# A minibinder for Culicidae peptidyl-tRNA hydrolase

The target was peptidyl-tRNA hydrolase from Culicidae.

Target sequence: MNLLKSVVKAVAGPTKMVLVVRSDLGLKKGKIASQCAHAAVMCYVRSASVNESMLKRWLVQGQPKIVVKVDDLEGMERIAELAAEKKVVAEIVRDAGRTQVQSGTETVLGLGPDSAEVIDSLAGHLKLM

Starting binder sequence: SFSLYNKDILDDIADALIEYGENNGGKSDDDVLAQAEAIVKEKLGDDDDYDEFMELIREVLYD

Here is the predicted structure of the unmutated complex.
Amino acid sequence: MNLLKSVVKAVAGPTKMVLVVRSDLGLKKGKIASQCAHAAVMCYVRSASVNESMLKRWLVQGQPKIVVKVDDLEGMERIAELAAEKKVVAEIVRDAGRTQVQSGTETVLGLGPDSAEVIDSLAGHLKLM
Amino acid sequence: SFSLYNKDILDDIADALIEYGENNGGKSDDDVLAQAEAIVKEKLGDDDDYDEFMELIREVLYD
């Protein structure tokens, strides 16, 4: 970890992105991986527009990402609503319908990047994949 | 602990350090630390706060 990275993390605090996967869809590992990648790119693009300083802190810190699971659509949408209230970037990936699920199915919710504290207030109770 | 300082000041220092790093790629660790010292002094303004802040940074780097 270079000097700049270490100092920024210590001063501004840790940051992370969380990718929330619907466990009720039974997605195979490859689909989970591609949908999470999609969510991370969507979060990056949005953050570059509306939360650039936080995005830069996360980039300097090595872009930490954690994948967690939520039981169903209602749980995922409830977290997305809370993220909007807290002004945290939240991006929903909708599957194109090529495999495993119906077109338009909400598969992954990307959160952040933001301070680890704020992200944990939204999704800290969810189990790791 | 950095948590004893005002959040807005901490954010300002971090953002200034990131901007410095973007504009000064390839600089040595000594150059980065000297710039961190200058930024902290500018943002805090108080010699006692500055000294304590730099000690916290040193603890991160050499602990």

All structures and effects on binding described here were predicted by computation, and none was measured.

## The binder's N-terminal loop and first two helices

The first mutant, F2->L in the binder's N-terminal loop, was predicted to bind more weakly than the starting design, which remained the incumbent, or best design so far. Leucine lay against target A10 and V11, as phenylalanine had, while contacts shifted around target L3 and S6. The broader aromatic ring may have covered the nonpolar patch better.

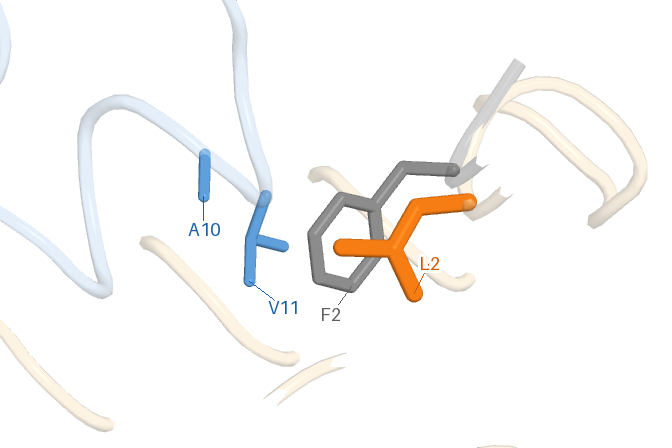
Binder F2->L beside target A10 and V11, with the old side chain gray, the new one orange and target residues blue. Each close-up shows one of several predicted models, with close polar atoms joined by dashes; some don't hold up in repeat predictions, and the text doesn't count them.

Q35->A, in binder helix 2, brought a predicted gain and was carried forward in the new incumbent. Neither side chain made lasting contact with the target, so the contacts did not explain the result. Alanine favors helices and might have steadied the binder's fold.

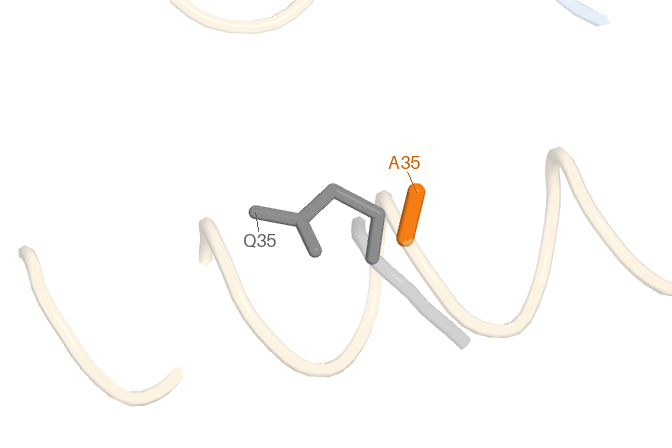
Binder Q35->A, with no target residue near enough to draw.

In binder helix 1, E22->D was predicted to impair binding and was dropped. Glutamate had both rested against target K56 and formed a salt bridge with it. Aspartate, a methylene shorter, kept only the salt bridge, suggesting that reach mattered as well as charge.

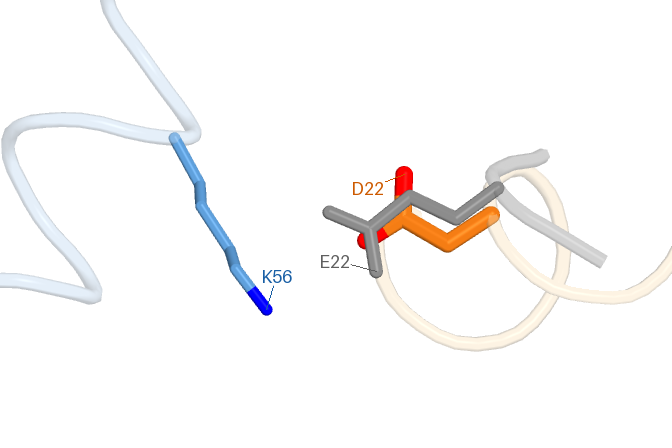
Binder E22->D next to target K56.

Tried again with binder A35 in place, F2->L gave a large predicted loss. This time leucine touched target A10 but gave up phenylalanine's contact with target V11, which may account for the steeper penalty.

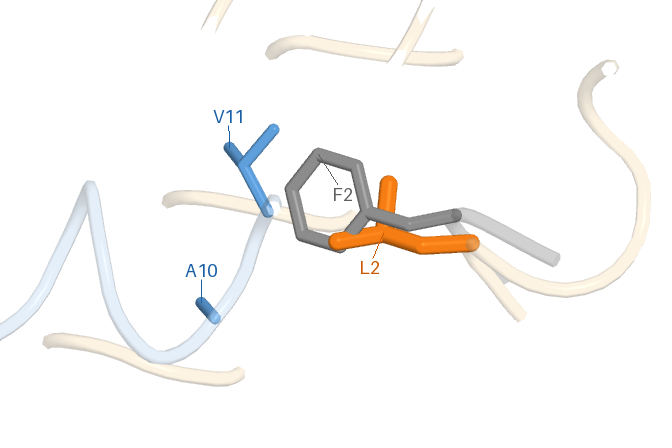
Binder F2->L with target A10 and V11.

The F2->M mutant was less likely to bind than the incumbent, by the model. Methionine also reached target A10 and missed V11. Although long and nonpolar, its flexible chain apparently could not replace a flat, rigid ring spanning both residues.

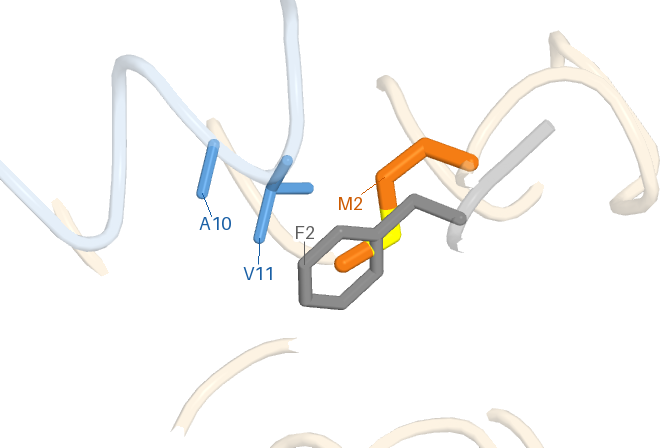
Binder F2->M near target A10 and V11.

## Binder helix 1 opposite target V11, K56 and R57

L10->D was predicted to impair binding severely. Binder L10 had nestled against target V11, and with aspartate there the binder could not be placed reliably on the target. That left no new contacts to read, but burying a charge beside valine would probably be costly, since a carboxylate must shed water without gaining a partner.

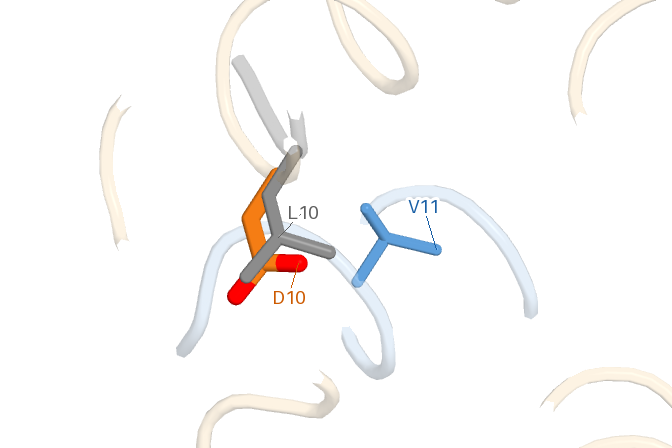
Binder L10->D alongside target V11.

At the neighboring position, D11->Q made the design far less likely to bind, by the model. Binder D11 had lain against target R57 and formed a salt bridge with it, whereas the mutant's placement was uncertain. Glutamine may have surrendered that attraction without supplying anything in its place.

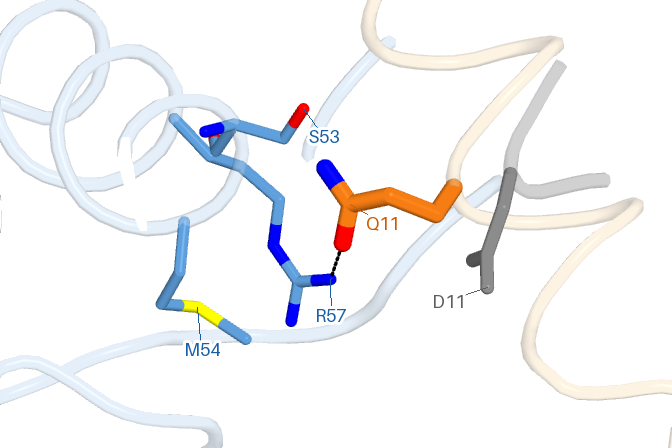
Binder D11->Q with target S53, M54 and R57.

E22->Q produced a predicted loss. Glutamine is about as long as glutamate but neutral, and it kept neither the salt bridge nor the packing with target K56. Charge may have helped hold the side chain there, although the whole binder also sat differently, making a purely local explanation uncertain.

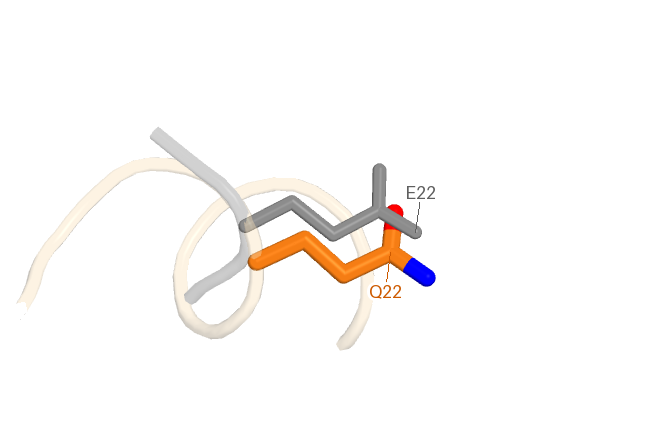
Binder E22->Q, with the old binder overlaid on the new pose and no target residue close enough to show.

With E22->V, the binder was predicted to bind much more weakly. Valine lost glutamate's hold on target K56 and found no other steady partner, and a new hydrogen bond between binder D15 and target S53 did not compensate. Branching close to the backbone also makes valine a poor helix former, which could have added to the cost.

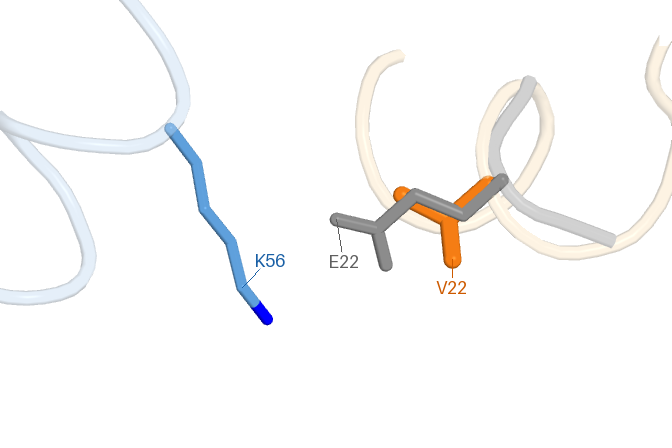
Binder E22->V beside target K56.

The D11->Y mutant was predicted to bind more tightly and became the incumbent, carrying both Y11 and A35. Tyrosine gave up the salt bridge to target R57 but still lay against that residue, and it also reached target A12. An unfavorable approach between the positive charges of binder K7 and target R57 disappeared too. Aromatic rings pair well with arginine, so tyrosine plausibly repaid the lost charge with a broad contact surface that glutamine lacked.

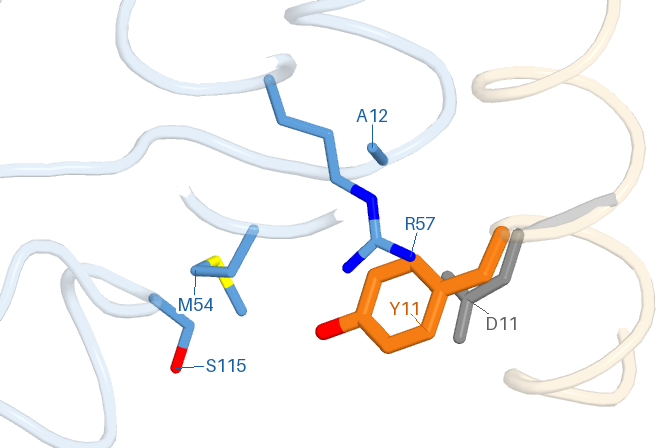
Binder D11->Y among target A12, M54, R57 and S115.

## The contact faces of binder helices 1 and 2

V32->I, in binder helix 2, left predicted binding essentially unchanged, and the incumbent kept valine. Either side chain met target L3. Isoleucine's extra carbon found no new partner, so the added bulk seemed tolerated but unhelpful.

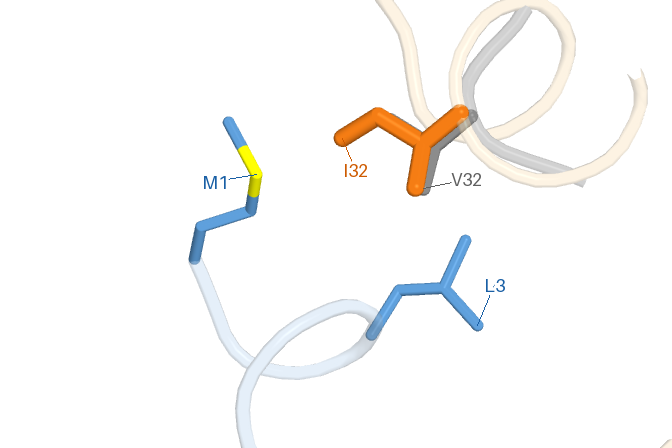
Binder V32->I near target M1 and L3.

Back in binder helix 1, Y11->N was predicted to impair binding. Asparagine stayed against target R57 but no longer reached target A12. This supported the idea that a neutral residue here needed tyrosine's size, and that touching the arginine was only part of its contribution.

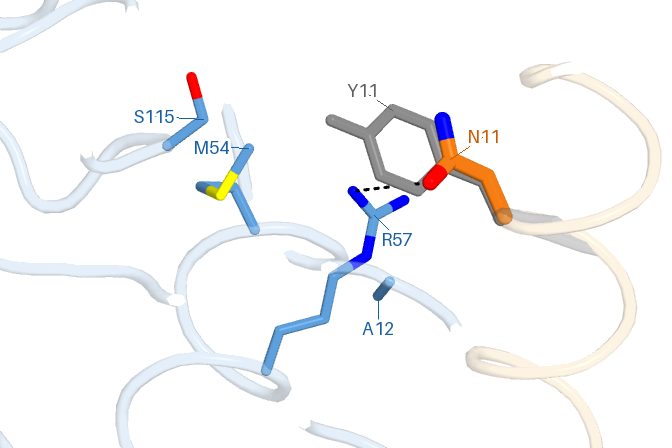
Binder Y11->N with target A12, M54, R57 and S115.

A large predicted loss followed L10->N. Asparagine kept leucine's contact with target V11 and added a hydrogen bond to its backbone. Binder K7 also gained a salt bridge to target E117, while binder L56 met target A10 in place of binder F2 and V60. Together with the aspartate mutant, this suggested that position 10 needed a nonpolar side chain, for which new polar bonds were a poor substitute.

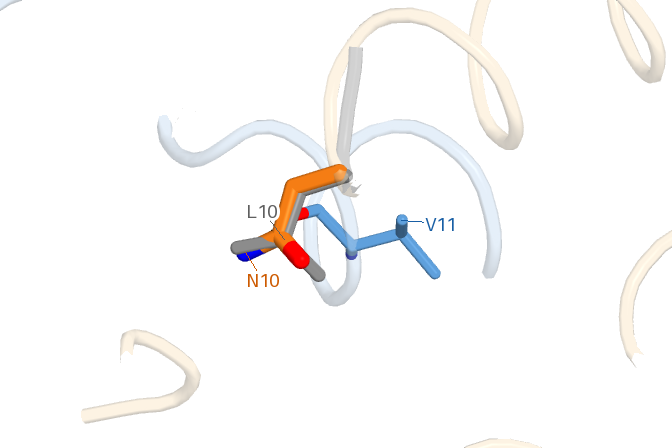
Binder L10->N next to target V11.

By the model, E22->Y was less likely to bind than the incumbent. Tyrosine preserved the packing against target K56 but could not form the salt bridge. Aspartate had done the reverse and also fallen short, so glutamate's advantage appeared to lie in providing both.

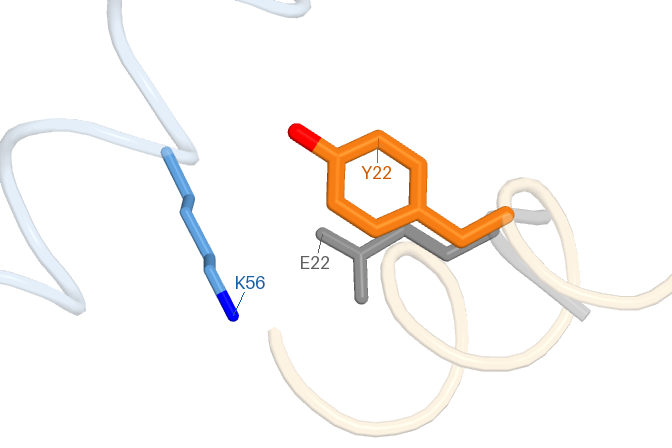
Binder E22->Y alongside target K56.

## Binder helix 3 and the N-terminal loop

F53->R, in binder helix 3, was predicted to impair binding greatly. Phenylalanine had leaned on target V11, whereas arginine made no persistent target contact. Other contacts rearranged: binder I57, for example, left target V7 as binder V60 reached it. A charged group probably suited the nonpolar surroundings of target V11 poorly.

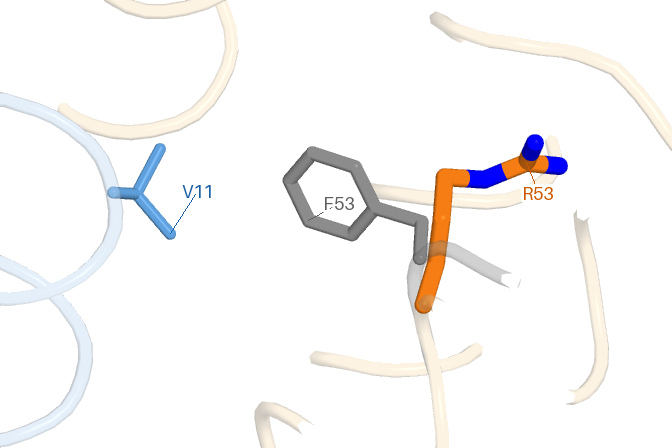
Binder F53->R with target V11.

The loop mutant F2->Q was predicted to bind far more weakly. Glutamine held neither target A10 nor V11, and binder A14 parted from target A12. A salt bridge between binder K7 and target E117 appeared again without rescuing the design. Like leucine and methionine, glutamine lacked the ring, and its polarity likely made the match poorer still.

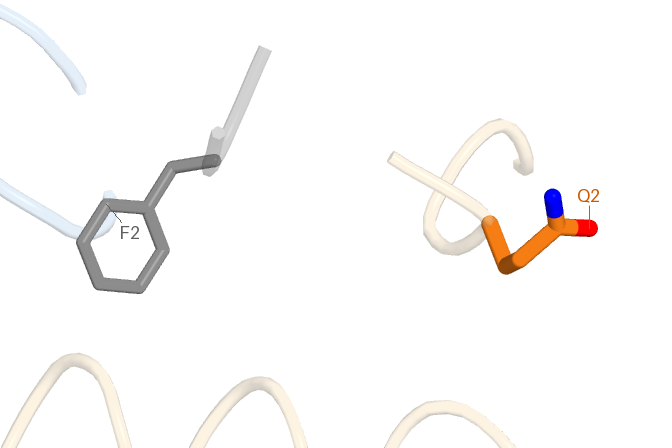
Binder F2->Q, with the old binder superimposed on the new pose and no target residue within drawing range.

V60->A made no appreciable difference to predicted binding and was not adopted. Binder V60 had sat against target S6 and A10, while alanine only grazed the latter. New contacts from binder L33, I57 and L61 to target L3, V11 and S6, respectively, may have offset the smaller side chain.

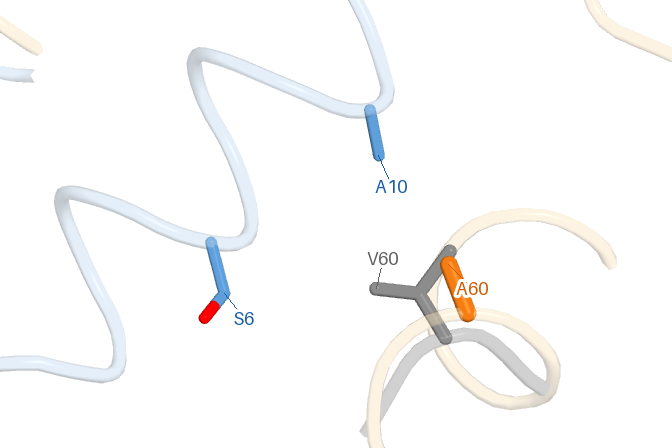
Binder V60->A beside target S6 and A10.

L61->Y caused a large predicted loss, so the incumbent stood. Tyrosine still touched target L3, as leucine had, but binder V60 shifted from target A10 to V7, and binder A14 lost target A12. The bulkier ring may have nudged the binder out of its preferred fit, though the contacts did not clearly explain so large an effect.

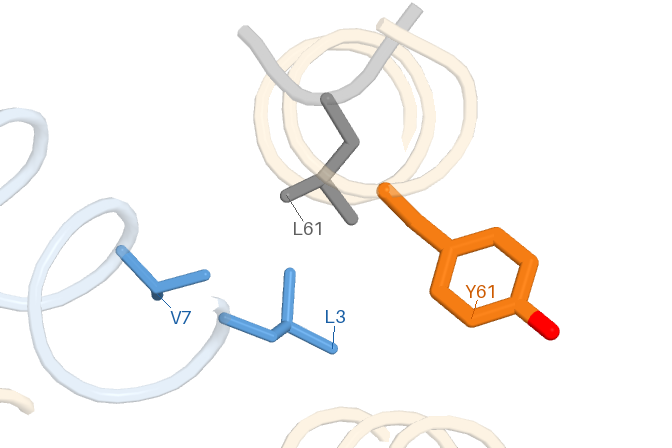
Binder L61->Y near target L3 and V7.

## The interface as a whole

The best design combined Q35->A and D11->Y, and it was predicted to bind much more tightly than the starting binder, with a confidently modelled interface.

Final binder sequence: SFSLYNKDILYDIADALIEYGENNGGKSDDDVLAAAEAIVKEKLGDDDDYDEFMELIREVLYD

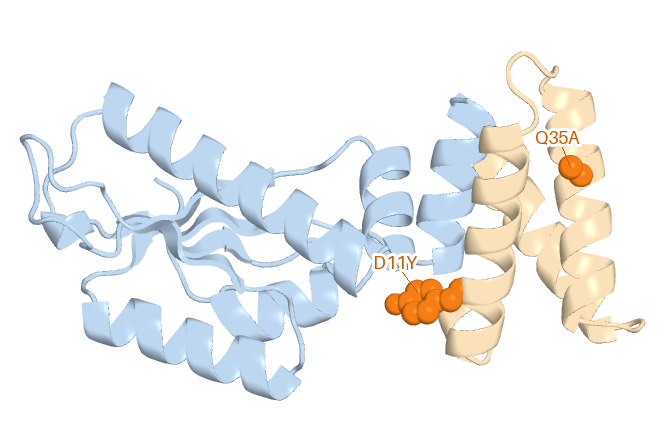
The final complex, with the target pale blue, the binder pale orange and the changed binder side chains, Y11 and A35, as orange spheres.

The predictions favored a nonpolar surface against the target's N-terminal helix, especially around target V11. There the binder did best with phenylalanine at positions 2 and 53 and leucine at 10, while target L3 was better served by leucine than tyrosine at binder position 61. Binder I13, A14, L17, I18, D29 and I57 added packing, and binder D15 formed a salt bridge with target R57, but these positions were not varied.

Near the target's basic residues, the predictions favored glutamate at binder position 22, offering both reach and charge to target K56, and tyrosine at 11, spanning target A12 and R57. Alanine was preferred at binder position 35, away from the contacts, and positions 32 and 60 tolerated modest nonpolar changes. The changes to avoid, by the model, were polar or charged side chains facing target V11 and, on the binder, loss of the ring at 2, neutral amides at 11, a shorter or uncharged residue at 22, and tyrosine's bulk at 61.